An aspartate on a helix of YkoF, a putative HMP/thiamine-binding protein from Bacillus subtilis, lay in the middle of the site addressed by this nanobody. The site also took in a second helix and a short stretch of strand.

Target sequence: MEHICGTSRIAGFRFSLYPMTDDFISVIKSALKKTDTSKVWTKTDHISTVLRGSIDHVFDAAKAIYLHAANSEQHIVMNGTFSIGCPGDTQGDTYLSKGDKRVNEDAVRGLKAEAPCQFALYPMNEPDYMGLIMEAVDIAKAQGTFVQGVHYASELDGDAHDVFSTLEAVFRMAEQQTNHITMTVNLSANSPSRKNRKQG

Starting nanobody: QLQLVESGGGLVQPGGSLRLSCEASGFTFSKYSMAWYRQAPGKQRELVAFILPGGMAFYADSVKGRFTISRDNAKNTVYLQMNSLRPEDTAIYYCAKIDSKGVYEVDIYWGKGTPVTVSS

Co-folded model of the target and the binder:
């Protein structure tokens, strides 16, 4: 199949996980081992990890990885890009099954972590891209996760389950209105600077 | 002079249905997201359902599959169809307009509310 942006239905999340500890390899490996990735195509290289599949399963796995890493109680950062509309290889196509339930929900239901987040939405083929960005802010505000706009991003805060729910709702809103989108995210768990803000 | 006027609340038995309406005026209705929130006695106001200008809808987990939000831009009205009502749905229901002034500021404007009581 010829590569044409805007025609792929496979969603992707390419991310890096940065535990701020000398034991960072153990934290990363533990988070990945605890996450059920059976419903996503995945590959790790020397820089980052990619997940590919349905929107449901990509967000399910991404949230689970974040929660497992954050529950190490180390300061961790997850930085990455969600995307849909630009196809890669065909290996991920077998992961577009409809009707499958999210496989990580039971394992993470009892896990909690604050998920302060900055995200930016880029509707790549949309002439009214500012309208979609404003709708993203509306979603976050209505769901109670919106904090503020900052230069180049919108800031969310709340429990990880709520923040990832907002990120998914934003991504789906954009996906239903344009064929090719990217959304960058930066999440920080257990940051010392957050500790100072709560004490101060 | 923005106005949001809710109607359709009342007393209903468990398992019953109600349809709430919110008639809006004083702004270009079709350009704004609209929502229903509810507040039970002694609890914080919570989102029930939310609808974008184009009709895409979102729901709180507690009401998914039972409640449906819709809008009629020709009548400047947003609706909440509530089916399979439970006692825990008892609350004052508020219509809301969500107003983004760009990516740095968002306001929520509230109606006066309409009470819903689910009791046998």

All structures and outcomes described here came from computational predictions evaluated at the interface, and none was measured. Residues are numbered sequentially along each chain, not by an antibody scheme.

In the starting model, that aspartate, target Asp138, accepted hydrogen bonds from binder Ser33 in CDR1 and Ser100 in CDR3. CDR2 lay across both helices, while CDR3 reached past target Lys141 toward the strand.

The first step combined Pro53Arg in CDR2 with Ser100Gly, Val103Ile and Glu105Ser in CDR3, and the set was predicted to boost binding. Pro53 had only grazed target Glu135, whereas Arg53 rested against Met134 and Glu135 and formed a salt bridge with Asp138. Gly100 gave up the serine's hydrogen bond to that aspartate. Position 103 traded contact with target Val137 for a main-chain hydrogen bond to the backbone of Gly149, and the backbone of Ser105 bonded to target Lys141. Nearby, binder Leu52 reached target Ile139, and the backbone of binder Gly54 bonded to Glu135. This step alone could not apportion the gain, and all four mutations were carried forward as the running best.

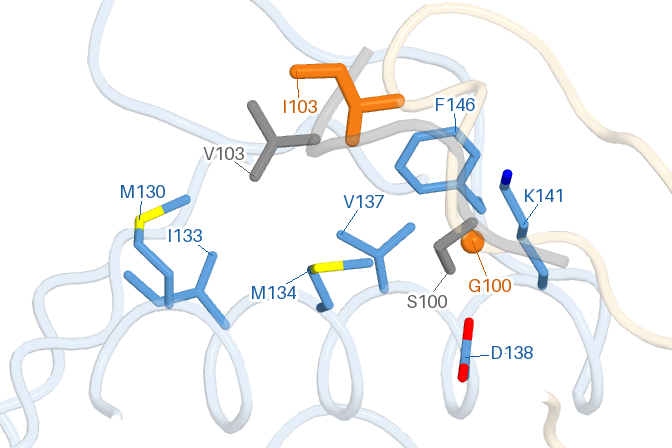
Val103Ile and Ser100Gly, with old side chains in gray, new ones in orange and target residues, including Met134, Val137, Asp138 and Lys141, in blue. These views use one predicted model apiece and draw its polar contacts as dashes; the text goes by what most predictions agree on, which may be fewer bonds.

Gly100Gln in CDR3, the second step, was expected to reduce affinity sharply. The glycine had lain in light contact with target Met134, Asp138 and Lys141, and with glutamine the nanobody could not be placed reliably. The loop may have passed too close to the helix to admit a long side chain, or may have needed the backbone freedom of glycine. Gly100 was kept.

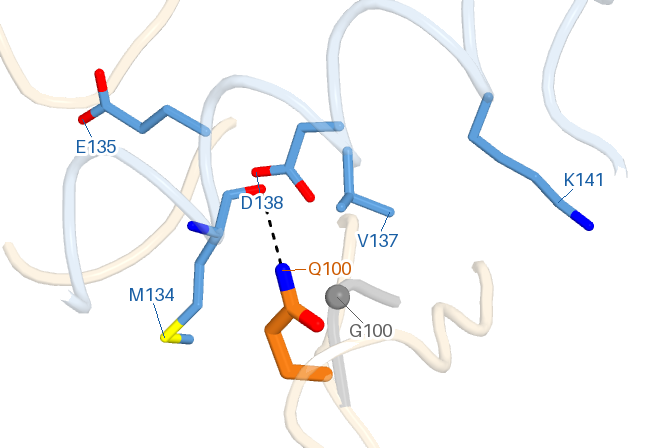
Gly100Gln with target Met134, Glu135, Val137, Asp138 and Lys141.

In the third step, Met56Thr in CDR2 was predicted to diminish binding greatly. Met56 had lain against target Met173 and Gln176 on the second helix, and the variant gave no dependable model of the complex. A short, branched threonine probably could not match the reach of the flexible methionine, which stayed in place.

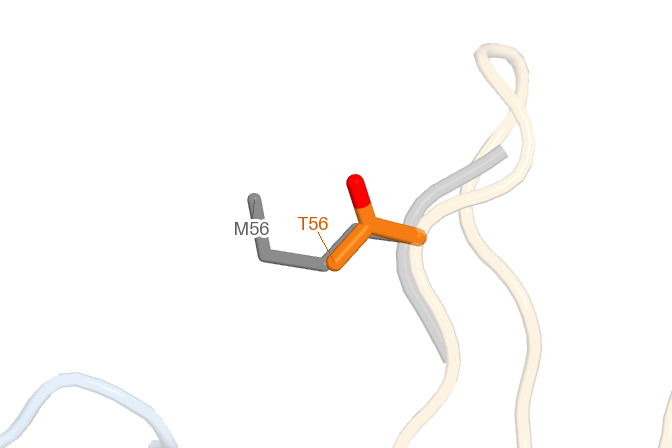
Met56Thr, with the old binder laid onto the new pose and no target residue near enough to draw.

The fourth step, Arg53Pro, restored the starting CDR2 residue and was expected to reduce affinity. Proline held no steady contact with the target, losing both the salt bridge to Asp138 and the packing against Met134 and Glu135. The contacts that binder Leu52 and Gly54 had gained in the first step also disappeared, and new ones from Met56 to target Gln177 and Phe58 to target Met173 did not compensate. The reversal isolated a contribution from Arg53, which appeared to suit this acidic stretch of helix and to help seat its neighbours. The arginine was retained.

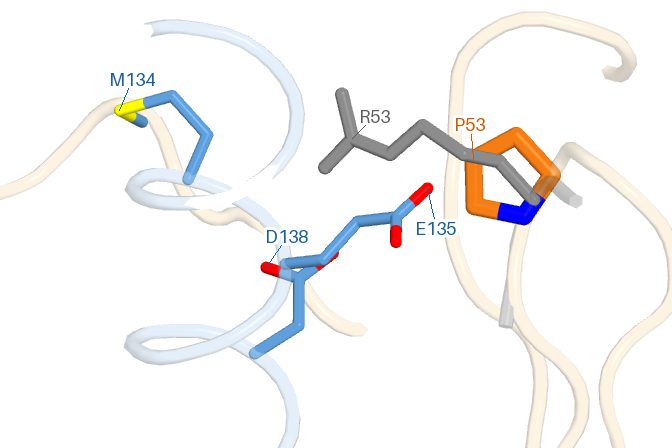
Arg53Pro beside target Met134, Glu135 and Asp138.

Phe58Ala, also in CDR2, came fifth and was predicted to diminish binding. The phenyl ring had spanned target Ile139 and Ala169, whereas alanine made no lasting contact. Binder Leu52 gained contact with target Met173, and Ile103 with target Gly149, but these apparently could not replace a large side chain covering the hydrophobic surface between the helices. The running best kept Phe58.

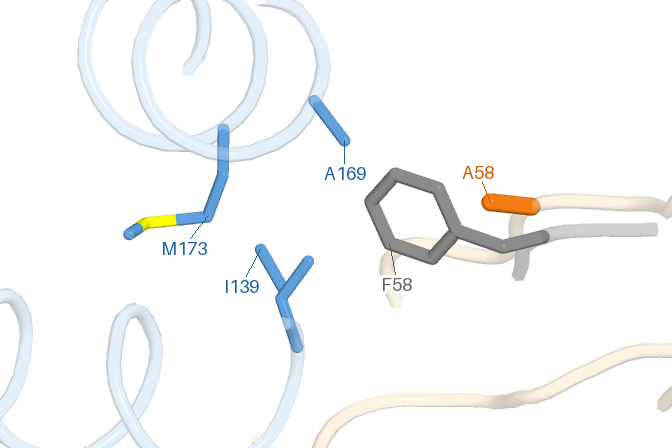
Phe58Ala with target Ile139, Ala169 and Met173.

The sixth step introduced Lys101Ser in CDR3, which was expected to enhance affinity slightly. The lysine had no stable partner on the target; the serine brushed target Met134, and binder Ile103 settled against target Gly149. Removing a long, charged side chain may have let the loop sit a little better, although such small contact changes gave no firm explanation. Ser101 joined the running best.

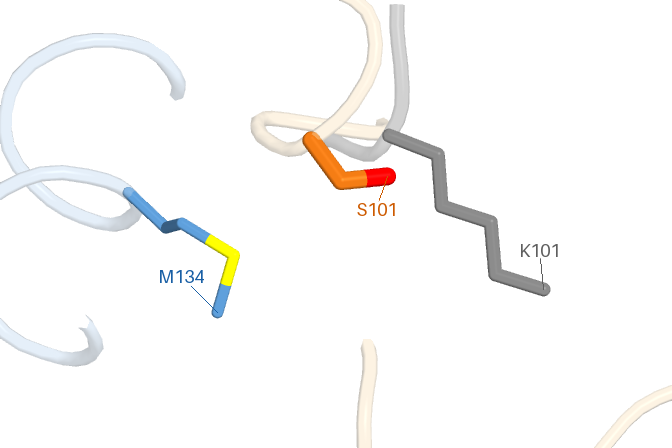
Lys101Ser beside target Met134.

At the seventh step, Asp99Gln in CDR3 was predicted to diminish binding severely. Asp99 had hydrogen-bonded to target Lys141 through its backbone, and no trustworthy arrangement emerged for the variant. Glutamine has the same backbone groups, so that contact alone did not explain the loss. The aspartate side chain may have helped shape the loop, and it was left unchanged.

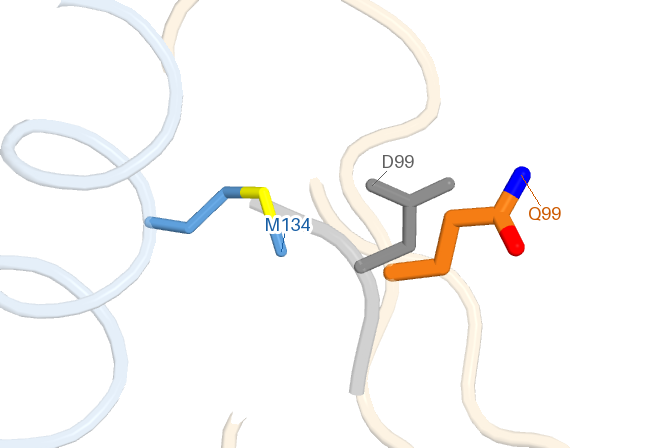
Asp99Gln near target Met134, with the old binder superimposed on the new pose.

The eighth step brought together Asp99Ala, Gly100Phe, Tyr104Gln and Ile108Asp, all in CDR3, and was expected to reduce affinity greatly. In the running best, the backbones of Asp99 and Gly100 bonded to target Lys141 and Asp138, respectively, while Tyr104 skimmed target Gly149 and Ile108 skimmed Lys141. The variant's position on the target was too uncertain to interpret. The changes at 99 and 100 were plausible causes given the earlier single mutations there, but none of the four could be blamed individually, and all were dropped.

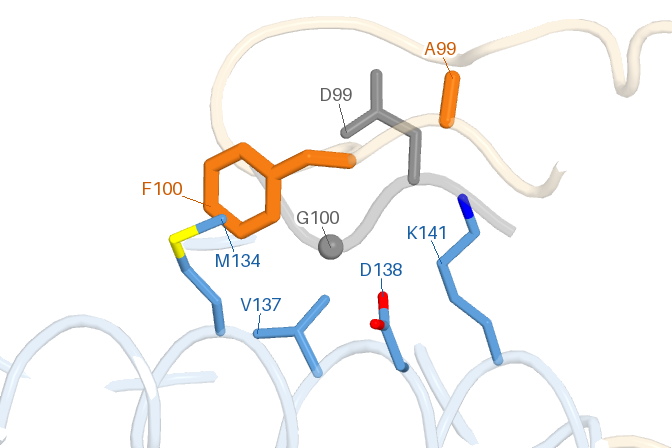
Gly100Phe and Asp99Ala with target Met134, Val137, Asp138 and Lys141.

Gly102Asp in CDR3, the ninth step, was predicted to boost binding. Position 102 kept its backbone hydrogen bond to target Lys141. Elsewhere, binder Val106 gained contact with target Val147, and binder Asp107 lost a salt bridge to Lys141. A carboxylate near the lysine may have been electrostatically favorable, or the loop may have shifted toward the strand, but no new salt bridge appeared and the cause remained uncertain. Asp102 was carried forward.

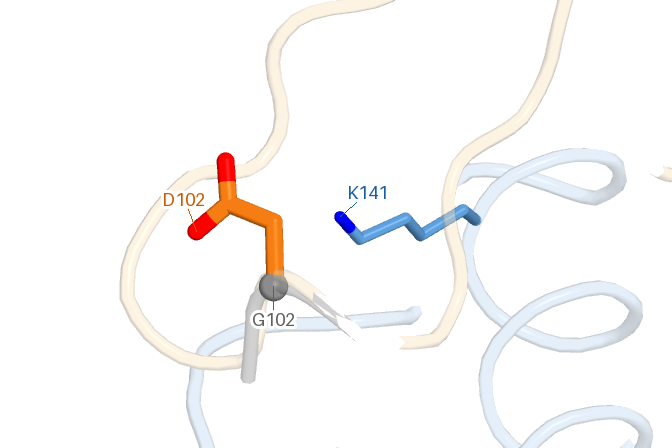
Gly102Asp beside target Lys141.

In the tenth step, the CDR3 mutations Ile98Leu, Gly100Arg, Ser101Arg and Asp102Gly were together expected to reduce affinity by a wide margin. Ile98 had nestled against target Asp138, Lys141 and Ala142, Ser101 had grazed Met134, and Gly100 and Asp102 had supplied backbone hydrogen bonds to the same helix. No reliable complex was obtained. Crowding at 100 and added positive charge near target Lys141 were possible reasons, and the set also undid the preceding gain. These effects could not be separated, and the running best stood.

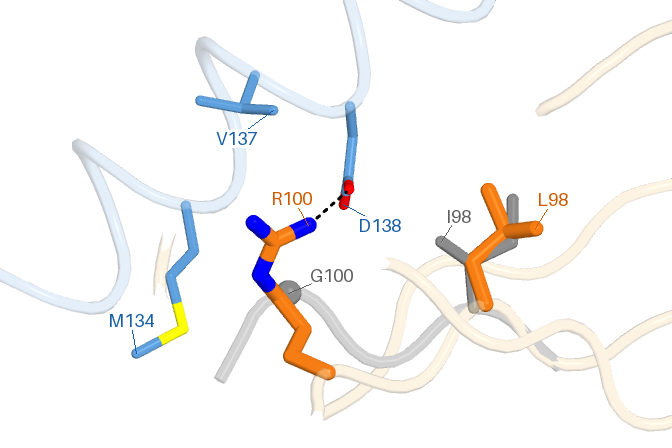
Gly100Arg and Ile98Leu with target Met134, Val137 and Asp138, the old binder overlaid on the new pose.

The eleventh step, Ser105Glu, returned this CDR3 position to its starting residue and was predicted to leave binding about the same. The backbone hydrogen bond to target Lys141 persisted, and binder Tyr37 in the framework gained packing against target Ala142. The bond that had appeared in the first step thus did not require serine in this background. Ser105 nevertheless remained, as the change offered no clear gain.

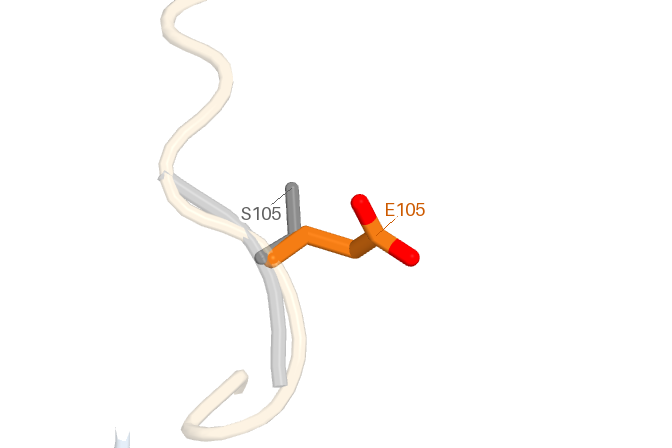
Ser105Glu, with no target residue close enough to draw.

Ile98Arg in CDR3 was tried twelfth and was predicted to diminish binding drastically. Isoleucine had fitted against target Asp138, Lys141 and Ala142, while the arginine variant could not be positioned with confidence. Although arginine might in principle pair with Asp138, its length and charge probably suited a tight space beside Lys141 poorly. Ile98 was kept.

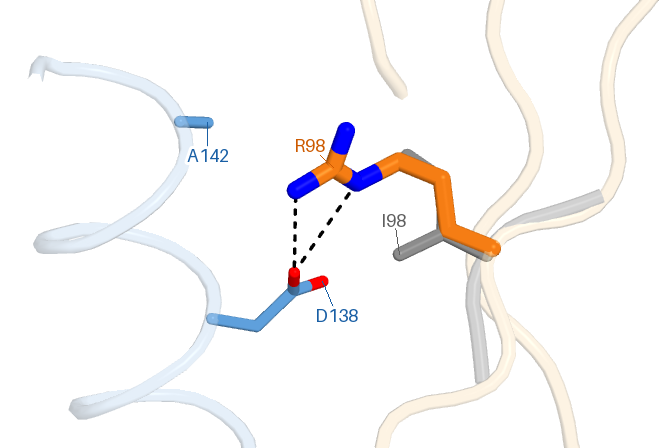
Ile98Arg with target Asp138 and Ala142, the old binder laid onto the new pose.

With Ser105Asp in CDR3, the thirteenth step, affinity was expected to be essentially unchanged. The backbone again bonded to target Lys141. Binder Arg53 exchanged its salt bridge with Asp138 for a hydrogen bond to the backbone of target Gly131, while Tyr37 gained packing with target Ala142 and Met56 with target Arg172. Either these gains offset the loss, or the value of Arg53 did not rest on its salt bridge alone. The mutation was not adopted.

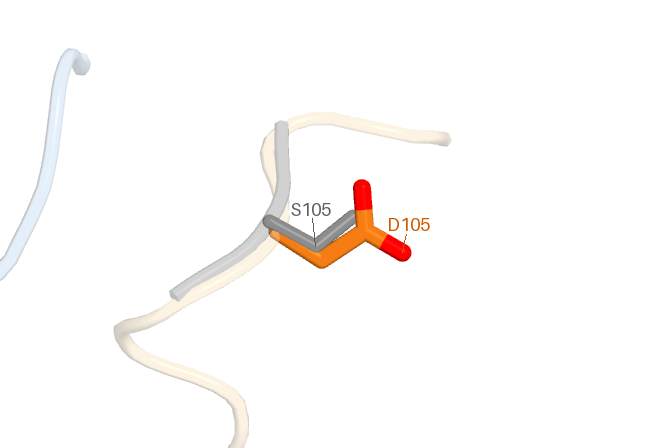
Ser105Asp, with no target residue within drawing range.

The fourteenth step, Ser105Gln, was predicted to have little effect on binding. Glutamine preserved the backbone bond to target Lys141, as binder Met56 gained contact with target Arg172 and Val106 lost contact with target Val147. The similar results for serine, glutamate, aspartate and glutamine suggested that this position worked mainly through its backbone. Ser105 stayed.

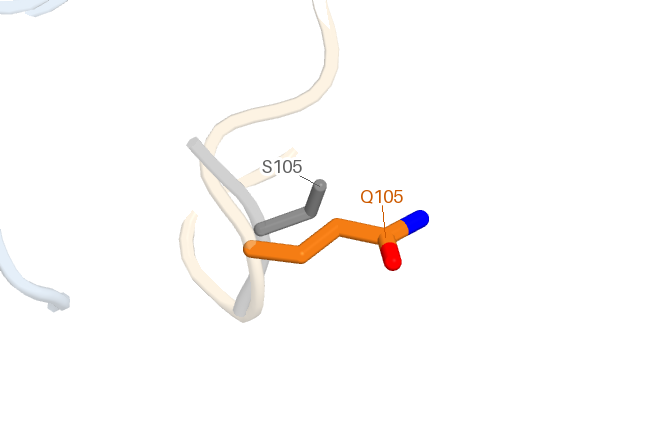
Ser105Gln, with no target residue near enough to show.

The best design overall was the one reached in the ninth step, carrying Pro53Arg, Ser100Gly, Lys101Ser, Gly102Asp, Val103Ile and Glu105Ser. Together these mutations were expected to enhance affinity greatly over the start, and the interface was modelled with confidence.

Final nanobody: QLQLVESGGGLVQPGGSLRLSCEASGFTFSKYSMAWYRQAPGKQRELVAFILRGGMAFYADSVKGRFTISRDNAKNTVYLQMNSLRPEDTAIYYCAKIDGSDIYSVDIYWGKGTPVTVSS

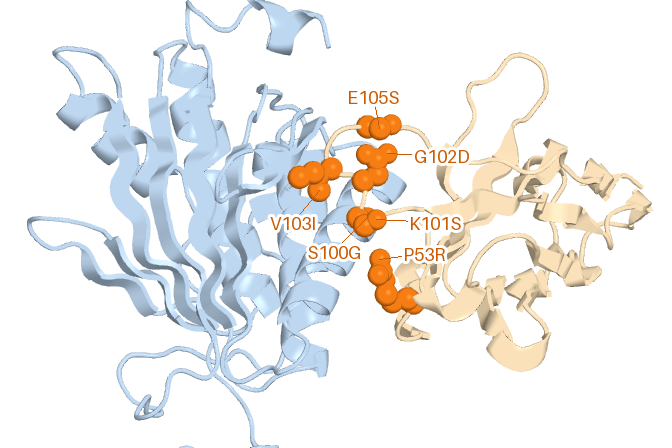
The whole final complex, with the target in pale blue, the binder in pale orange and side chains that differ from the start as orange spheres.

The predictions favored a binder that covered the hydrophobic surface of the two helices while meeting their charged residues with polar groups. In CDR2 this meant an aromatic ring at 58 over target Ile139 and Ala169, a long, flexible nonpolar side chain at 56 against Met173, and arginine at 53 beside Glu135 and Asp138. Binder Ser33, Tyr37, Leu47, Phe50 and Leu52 added contacts but were never varied.

In CDR3, the models favored isoleucine at 98, aspartate at 99 and 102, glycine at 100 and, marginally, serine at 101. This loop offered its backbone to target Asp138, Lys141 and Gly149, with Ile103 and Val106 lying against the strand, and position 105 accepted every polar residue tried. The predictions argued against shortening the side chains at 56 or 58, adding bulk at 100, replacing Asp99, or placing arginine at 98.